# Varying an antibody Fv against an archaeal ArsR-type helix-turn-helix protein

The target is an HTH arsR-type domain-containing protein from Archaea: MLTLSFSTLPELARLLSLLGNEQRLAVLGAITVEEKYAREIAEELGISRPLAAIYLRQLEKLGLAEGASLTSDEPPYLRRYYRAVPFEVVLNLDVITSLKRSKDETG

The starting binder is an antibody Fv: VH: QVQLVQSGAEVKKPGSSVKVSCKASGGSFSDYFIHWVRQAPGQGLEYLGYIPTEYGIANYNEKFKGRVTITADKSTSTAYMELSSLRSEDTAVYYCARRPIGGPGFYLDYWGQGTMVTVSS VL: DVVMTQSPLSLPVTLGQPASISCRSSQSLLGGFLGNYLYWFQQRPGQSPRRLIYKASNRASGVPDRFSGSGSGTDFTLKISRVEAEDVGVYYCMQSVKMPLTFGQGTKLEIK

Structure prediction before any mutation:
Amino acid sequence: MLTLSFSTLPELARLLSLLGNEQRLAVLGAITVEEKYAREIAEELGISRPLAAIYLRQLEKLGLAEGASLTSDEPPYLRRYYRAVPFEVVLNLDVITSLKRSKDETG
Amino acid sequence: QVQLVQSGAEVKKPGSSVKVSCKASGGSFSDYFIHWVRQAPGQGLEYLGYIPTEYGIANYNEKFKGRVTITADKSTSTAYMELSSLRSEDTAVYYCARRPIGGPGFYLDYWGQGTMVTVSS
Amino acid sequence: DVVMTQSPLSLPVTLGQPASISCRSSQSLLGGFLGNYLYWFQQRPGQSPRRLIYKASNRASGVPDRFSGSGSGTDFTLKISRVEAEDVGVYYCMQSVKMPLTFGQGTKLEIK
Repeated sequence: MLTLSFSTLPELARLLSLLGNEQRLAVLGAITVEEKYAREIAEELGISRPLAAIYLRQLEKLGLAEGASLTSDEPPYLRRYYRAVPFEVVLNLDVITSLKRSKDETG
Repeated sequence: QVQLVQSGAEVKKPGSSVKVSCKASGGSFSDYFIHWVRQAPGQGLEYLGYIPTEYGIANYNEKFKGRVTITADKSTSTAYMELSSLRSEDTAVYYCARRPIGGPGFYLDYWGQGTMVTVSS
Repeated sequence: DVVMTQSPLSLPVTLGQPASISCRSSQSLLGGFLGNYLYWFQQRPGQSPRRLIYKASNRASGVPDRFSGSGSGTDFTLKISRVEAEDVGVYYCMQSVKMPLTFGQGTKLEIK
């Protein structure tokens, strides 16, 4: 299990903003039990394939999803299957008060 | 081609901190993650954690949470691992290794040369 | 954490003879379409680890044909068909099915 950690309040805020998207969280949920490619996720969630692909790439760049391309006998003949990478985030007042603030505003 | 070049050996006192650098060249730094692994003398490999270089949010092995800090600087294509409150059992060679974005088949395909950290009383 | 257990831990081999190293995991490493999340690394004396095998059975680029990997689920094997002097070192299996990444204890291959 990975524990996500942060050095500053802006880093925490950025992660929460990226995770604070209902559809992106649903994409993670869709690939937690089994590996799927974008079309399957899009169909399951009722979203467009391009949007599913965007969410998967964002999760992949965060290290919360990972995938590889495989050939298939049926269309689409090249599929990128993804799985979720298990993680944990601990958020409480101790965490918030221990983090460095961003640079002060102009003044 | 990808190369990972690490900073030089360090000798540290117990209770101090060490920061090891890992400079990547070749490919796009934002297209892969940097993982950190250590090896005590005559011992096996032990995993510390990794950092996705695009967003800079590190992920740690729970065993080291609170003592290890992993960061990345995209402007210099360099990742860092800092270990605090050093003990003699932290004496080890510290390696960085690459995971390209692209799937589990690519875990740790290139390794740095290693950085010896010696903690002596 | 997923526990990885290698056997044997010490493997003396005569030049030109085959070698076989076993790796067992405490849980299945088999994914669906992505295969087994199992890797083999070679660490020659004084060097960094080098990846030999990924996804249980795929040779990494530049790895000689004499190395092969097999197995699925919880039981995996690395084979060297004919051991050469340059094969001396320690061999590690590793899993990536769950984080943290975990390694076997290592198998030290030596020439008799």

Binder residues carry H: or L: for the heavy or light chain, and target residues have no prefix. Numbering is sequential along each chain, not by an antibody scheme.

At the start, CDR-H2 covers the target's N-terminal stretch, L2 to F6, and a helical patch of R14, L15, L18, K61 and L62. CDR-H3 reaches E60, K61 and E66, while CDR-L1 meets the loop residue E35 and the strand residues A68, Y81 and R83.

All structures, and all verdicts on whether a substitution strengthens, weakens or maintains binding, are computed rather than measured.

## Design 1: H:I57->N

H:I57->N gives higher predicted affinity than the start and becomes the running best. In CDR-H2, the isoleucine lies against L4, F6 and L15. Asparagine trades those contacts for a hydrogen bond to the L62 backbone, and H:F106 settles against E66, G67 and A68. A hydrogen-bond donor seems useful here, despite the hydrophobic surroundings.

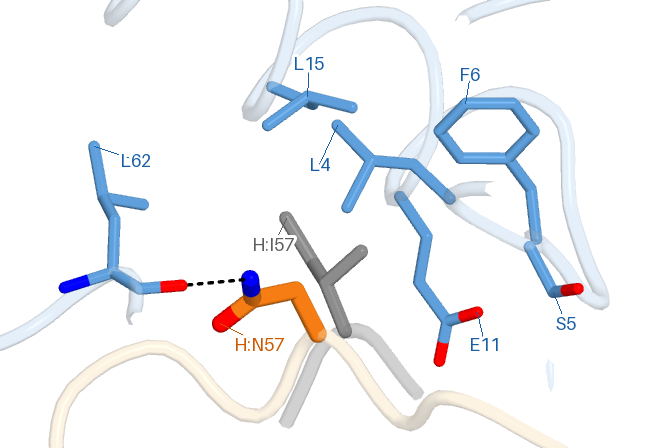
H:I57->N near L4, F6, L15 and L62, with the old side chain gray, the new one orange and target residues blue. In every panel, a dashed line is a polar contact in that particular model; the description keeps to bonds found in a majority of the models.

## Design 2: H:S30->R/H:Y55->F/H:I101->R

With these substitutions, predicted affinity is far lower, and no reliable pose emerges. In the running best, H:S30 grazes K61, H:Y55 rests on L18, K61 and L62, and H:I101 meets E60 and K61. Arginines near K61 may be repelled, but their effect cannot be separated from the loss of the tyrosine hydroxyl.

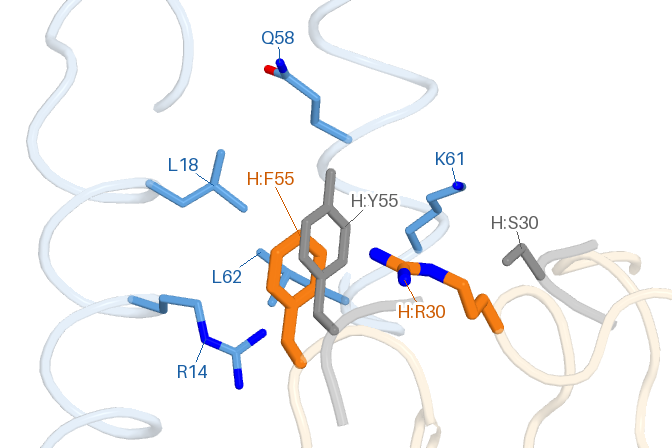
H:Y55->F and H:S30->R with R14, L18, K61 and L62.

## Design 3: H:Y50->W/H:Y107->E/L:G32->Y

Predicted affinity is lower for this combination. H:W50 keeps the contact with L2 and adds G63, while L:Y32 retains a backbone hydrogen bond to E35 and reaches E34. The likelier cost is in CDR-H3, where H:E107 replaces a hydrogen bond to E66 with a nearby negative charge.

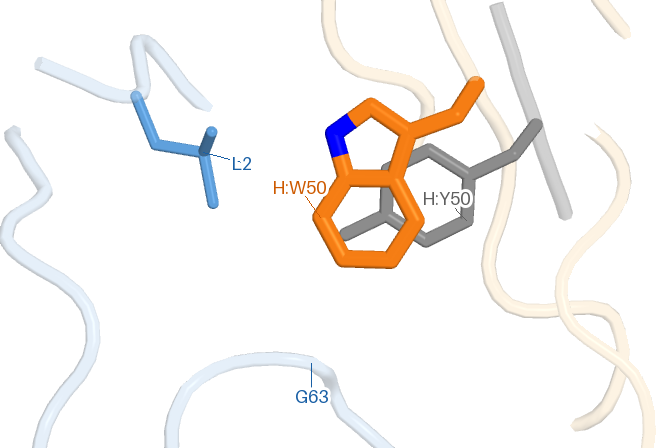
H:Y50->W beside L2 and G63.

## Design 4: H:N57->I/H:N59->H/L:G31->R

This design has lower predicted affinity. H:I57 recovers its hydrophobic contacts but gives up the bond to the L62 backbone, which H:H59 now makes. L:R31 forms a salt bridge with E35 while approaching the positive R83. That repulsion, or the departure of H:F106 from E66 through A68, may outweigh the gains.

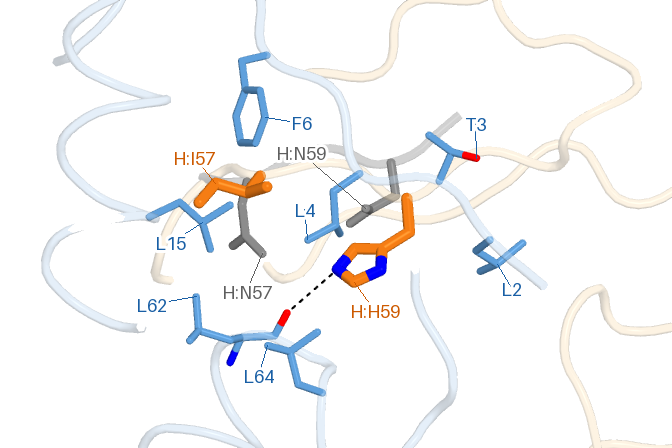
H:N59->H and H:N57->I among L2, L4, F6, L15 and L62.

## Design 5: H:F33->I/H:F106->R/L:G32->S

Together these changes lower predicted affinity. The ring of H:F33 in CDR-H1 sits against K61 and G63, whereas isoleucine hardly reaches the target. H:R106 keeps E66, loses G67 and A68, and brings positive charge near R83. L:S32 preserves the backbone bond to E35, so the heavy-chain changes seem the likelier cause.

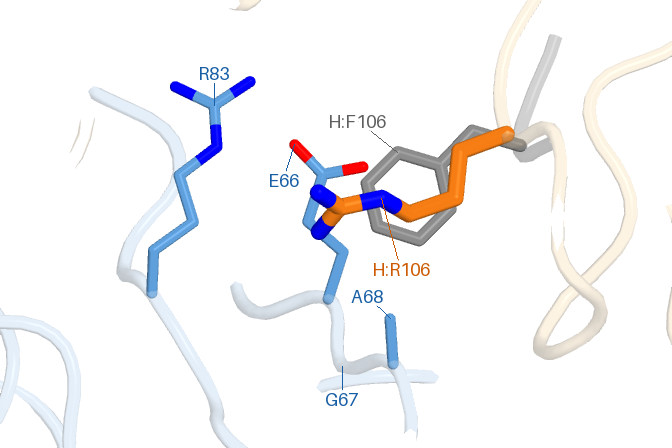
H:F106->R with E66, G67, A68 and R83.

## Design 6: H:I101->V/L:L34->G/L:G35->L

Predicted affinity is far higher, and all three substitutions enter the running best. H:V101 adds R57 to the contacts with E60 and K61. In CDR-L1, L:L34 gives up E35, A68, Y81 and R83, and neither L:G34 nor L:L35 steadily touches the target.

The pose shifts, however. H:G102 forms a main-chain hydrogen bond with G67, and L:F33 now lies across E35, E66 to A68 and Y81 to R83. Moving the flexible glycine may let the loop seat this ring on the strands, though no substitution is tested alone.

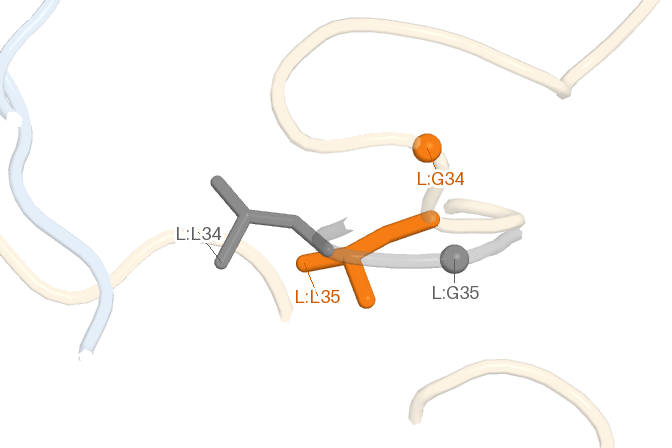
L:L34->G and L:G35->L, with the old binder laid onto the new pose and no target residue close enough to draw.

## Design 7: H:E54->S/H:N59->Q/L:F33->H

This set makes predicted affinity far lower. H:S54 loosens the contact with K61, while H:Q59 moves onto L2 and L4. In a shifted pose, L:H33 touches E35, Y37 and Y81 but leaves E66 to A68. The more polar histidine may suit the strand surface less well than phenylalanine.

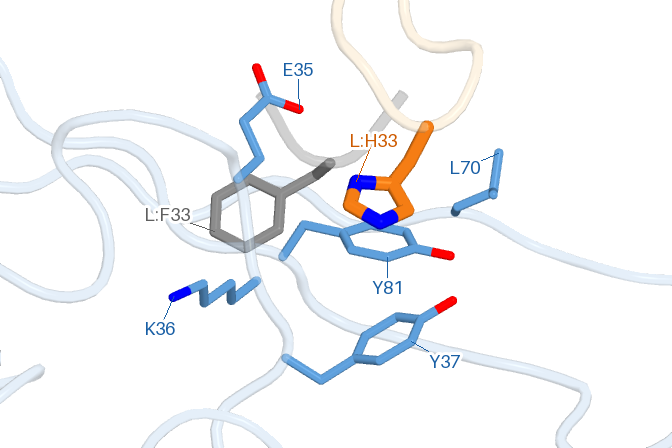
L:F33->H near E35, Y37, L70 and Y81, with the old binder laid onto the new pose.

## Design 8: H:Y55->F/H:V101->I/H:F106->G

Here predicted affinity is lower. H:F55 keeps the tyrosine's partners and adds R14, H:I101 loses R57, and neither H:F106 nor its replacement holds a steady contact. The pose moves, and H:G102 loses its backbone bonds to G67 and R80, suggesting that CDR-H3 is seated less well.

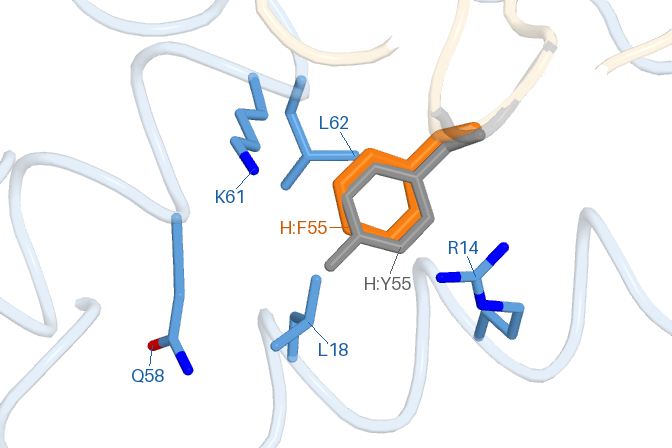
H:Y55->F against R14, L18, K61 and L62, with the old binder laid onto the new pose.

## Design 9: H:P52->E/H:Y55->V/H:A58->T

These CDR-H2 substitutions give far lower predicted affinity and no dependable pose. In the running best, H:P52 and H:Y55 both cover L62, and H:A58 skims S5. Placing a charge beside that leucine while shrinking the aromatic residue plausibly spoils the hydrophobic fit.

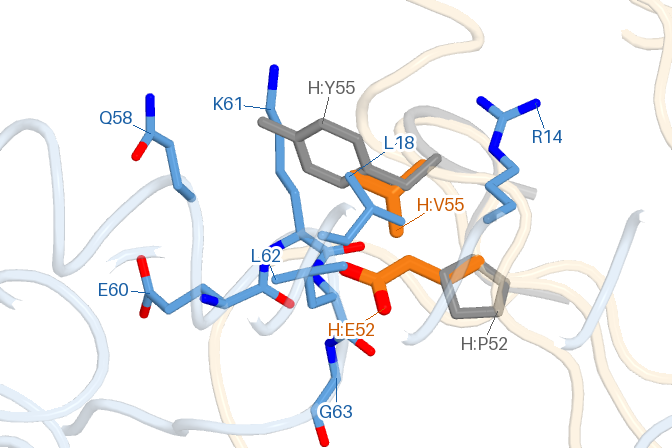
H:Y55->V and H:P52->E near L18, K61 and L62, with the variant laid onto the earlier pose.

## Design 10: H:Y55->G/H:N57->E/L:F33->M

Predicted affinity falls far below the running best, and the binder cannot be placed with confidence. Glycine removes the ring covering L18, K61 and L62. Glutamate cannot donate asparagine's hydrogen bond to L62, and methionine replaces the flat ring on the strands with a flexible chain. Any of these could contribute.

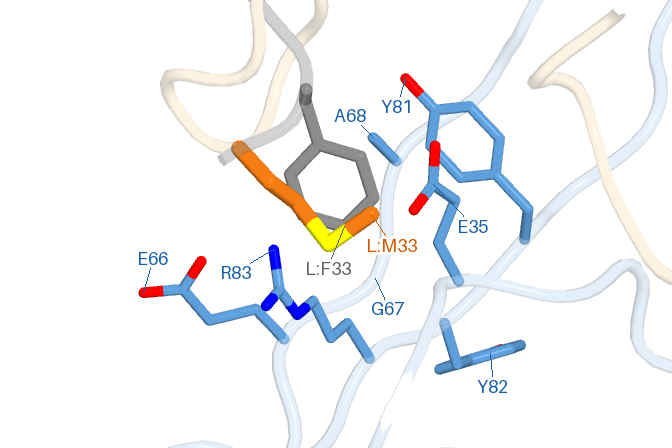
L:F33->M with E35, E66, A68, Y81 and R83.

## Design 11: H:A58->T

H:A58->T leaves predicted affinity about the same and is not kept. Where alanine only brushes S5, threonine rests against it and hydrogen-bonds to its backbone through both main chain and side chain. H:Y60 loses its own bond to S5, so the exchange may be roughly even. Threonine alone is thus unlikely to explain design 9.

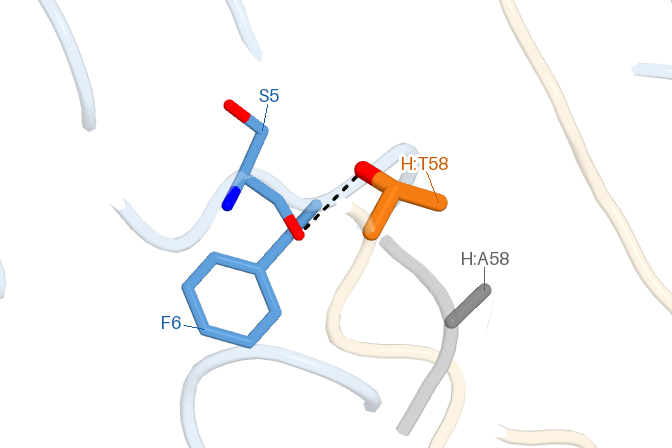
H:A58->T beside S5 and F6.

## Design 12: H:G102->H/H:P104->N/L:F33->I

The result is lower predicted affinity. As the pose shifts, H:H102 gains a hydrogen bond to E60 but loses the main-chain bond with G67. H:N104 bonds to the S69 backbone in place of proline's contact with E66. L:I33 reaches only E35, L70 and Y81. The new polar contacts apparently fail to compensate for the reduced cover of the strands.

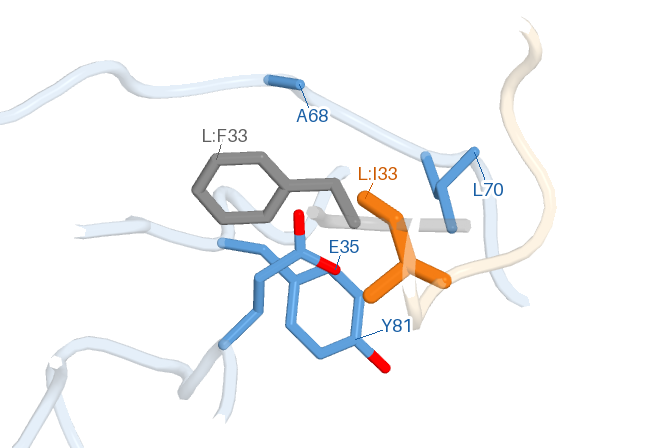
L:F33->I near E35, A68, L70 and Y81, with the old binder laid onto the new pose.

## Design 13: H:N57->W/H:A58->T/H:R99->S

This combination has higher predicted affinity and becomes the running best. H:W57 keeps the hydrogen bond to the L62 backbone while lying against L2, L4, F6 and L62. Its indole offers both a donor, like asparagine, and a hydrophobic surface, like isoleucine.

H:T58 bonds to the S5 backbone, and neither H:R99 nor H:S99 has a steady partner. Since threonine alone is neutral, tryptophan is a plausible contributor, but its effect is not isolated from the serine's.

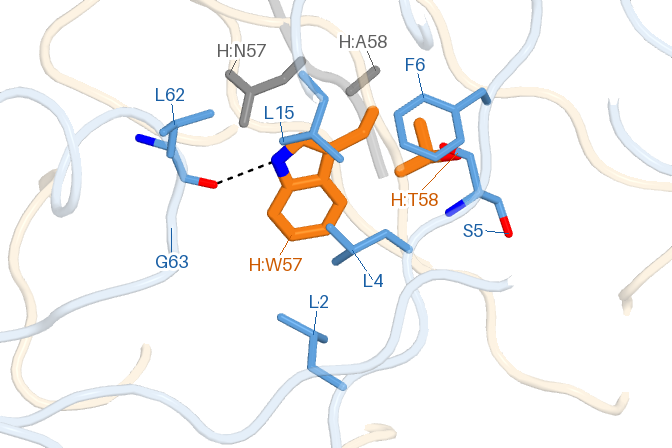
H:N57->W and H:A58->T with L2, L4, S5, F6 and L62.

## Design 14: H:Y55->D

On its own, H:Y55->D makes predicted affinity far lower and leaves no trustworthy pose. The tyrosine sits among R14, L18, K61 and L62. Aspartate might look like a partner for the basic residues, but this patch appears to need a large ring against its leucines and the aliphatic stems of R14 and K61.

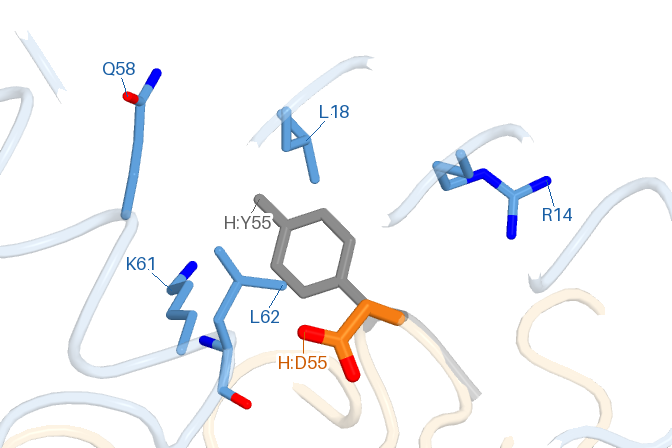
H:Y55->D near R14, L18, K61 and L62, with the variant laid onto the earlier pose.

## Design 15: H:S30->E/H:Y55->I/L:F33->K

Far lower predicted affinity follows these substitutions. H:E30 loses serine's hydrogen bond to K61 without forming a salt bridge. H:I55 keeps R14 and L62 but misses L18 and K61. In the shifted pose, L:K33 pairs with E40 and leaves most of the strand surface, which seems a poor trade.

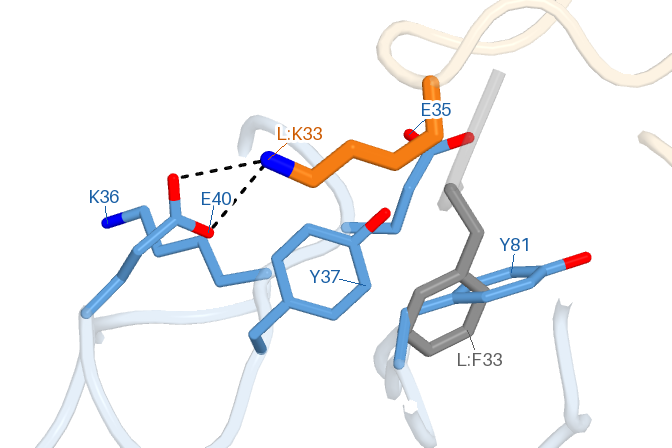
L:F33->K near E35, Y37, E40 and Y81, with the old binder laid onto the new pose.

## Design 16: H:Y55->V/H:G103->F/L:F33->L

Predicted affinity is again far lower. H:V55 loses L18 and K61, and H:F103 makes as little contact as the glycine it replaces. L:L33 keeps the backbone bond to E35 but, on the strands, retains only Y81. Hydrophobicity alone seems unable to replace the size and shape of the rings.

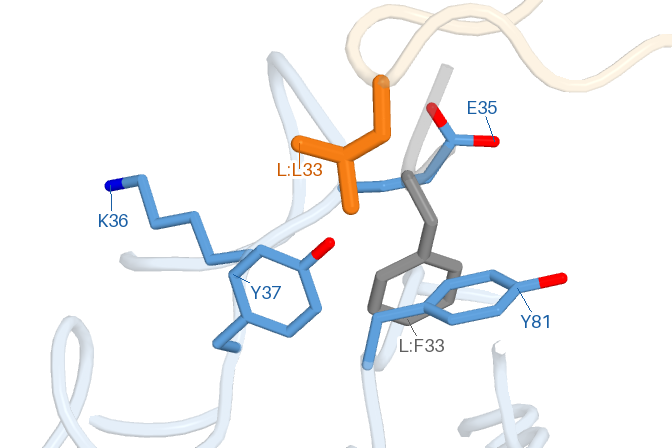
L:F33->L near E35, K36, Y37 and Y81, with the old binder laid onto the new pose.

## Design 17: H:S30->N/H:W57->P/H:Y107->P

This variant has far lower predicted affinity, and its placement is uncertain. Proline can supply neither the broad surface of H:W57 nor its hydrogen bond to L62. H:N30 alters a partner of K61, and although H:Y107 has no steady contact, proline there could distort CDR-H3.

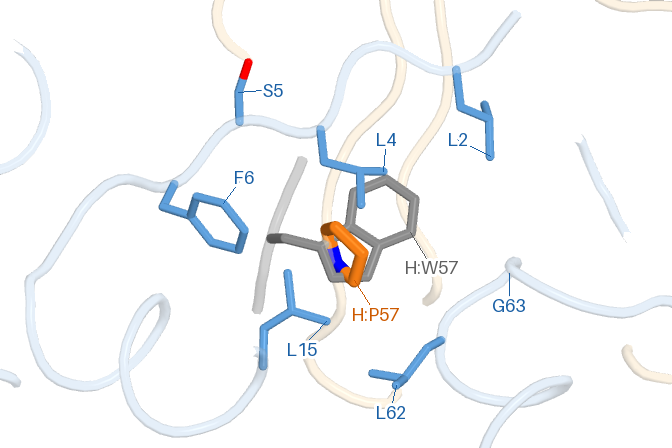
H:W57->P with L2, L4, F6 and L62.

## Design 18: H:Y50->L/H:N59->Q/L:F33->K

With this set, predicted affinity is far lower. H:L50 nearly loses L2, and H:Q59 gains L4 but drops the bond to the T3 backbone. The pose shifts, and L:K33 again abandons most of the strand surface for E40. The parallel with design 15 points to the lysine without isolating it.

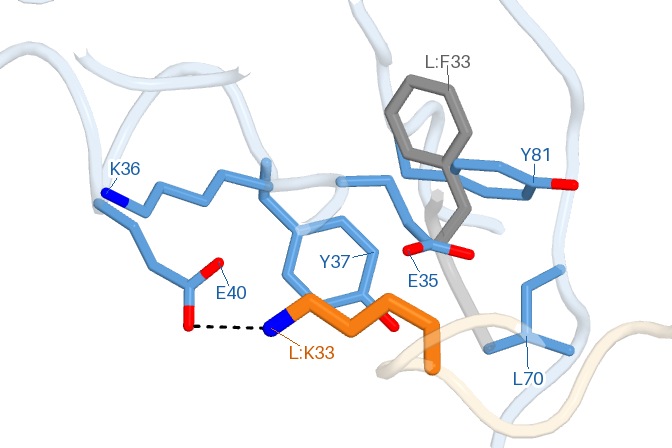
L:F33->K near E35, E40, L70 and Y81, with the old binder laid onto the new pose.

## The resulting Fv

Design 13 is the overall best, with far higher predicted affinity than the start. It carries H:I57->W/H:A58->T/H:R99->S/H:I101->V/L:L34->G/L:G35->L.

Its sequence is: VH: QVQLVQSGAEVKKPGSSVKVSCKASGGSFSDYFIHWVRQAPGQGLEYLGYIPTEYGWTNYNEKFKGRVTITADKSTSTAYMELSSLRSEDTAVYYCARSPVGGPGFYLDYWGQGTMVTVSS VL: DVVMTQSPLSLPVTLGQPASISCRSSQSLLGGFGLNYLYWFQQRPGQSPRRLIYKASNRASGVPDRFSGSGSGTDFTLKISRVEAEDVGVYYCMQSVKMPLTFGQGTKLEIK

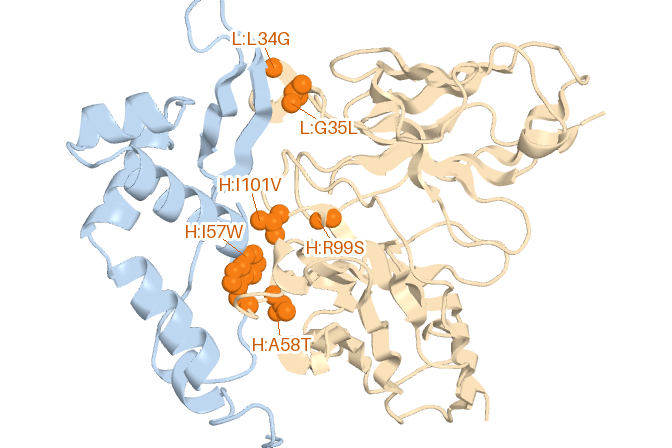
The whole final complex, with the target pale blue, the binder pale orange and side chains that differ from the start as orange spheres.

## What this target wants from a binder

The predictions favor aromatic side chains at three positions. H:Y55 covers the helical patch of R14, L18, K61 and L62. H:W57 meets L2, L4 and F6 while donating a hydrogen bond to the L62 backbone. L:F33 spreads over the strands around A68 and Y81, in a loop that continues with L:G34 and L:L35. Every design replacing H:Y55 or L:F33 has lower predicted affinity, although only H:Y55->D is tested alone.

Around these, the favored design keeps H:F33 against G63, H:S30 and H:D31 as polar partners for K61, and compact residues in CDR-H3, where H:V101 meets E60 and K61 and H:G102 bonds with G67 and R80.

The predictions argue against exchanging the rings for aliphatic or charged side chains, and they suggest avoiding like charges near K61, E66 or R83. An added salt bridge or hydrogen bond does not appear to repay the loss of broad aromatic contact.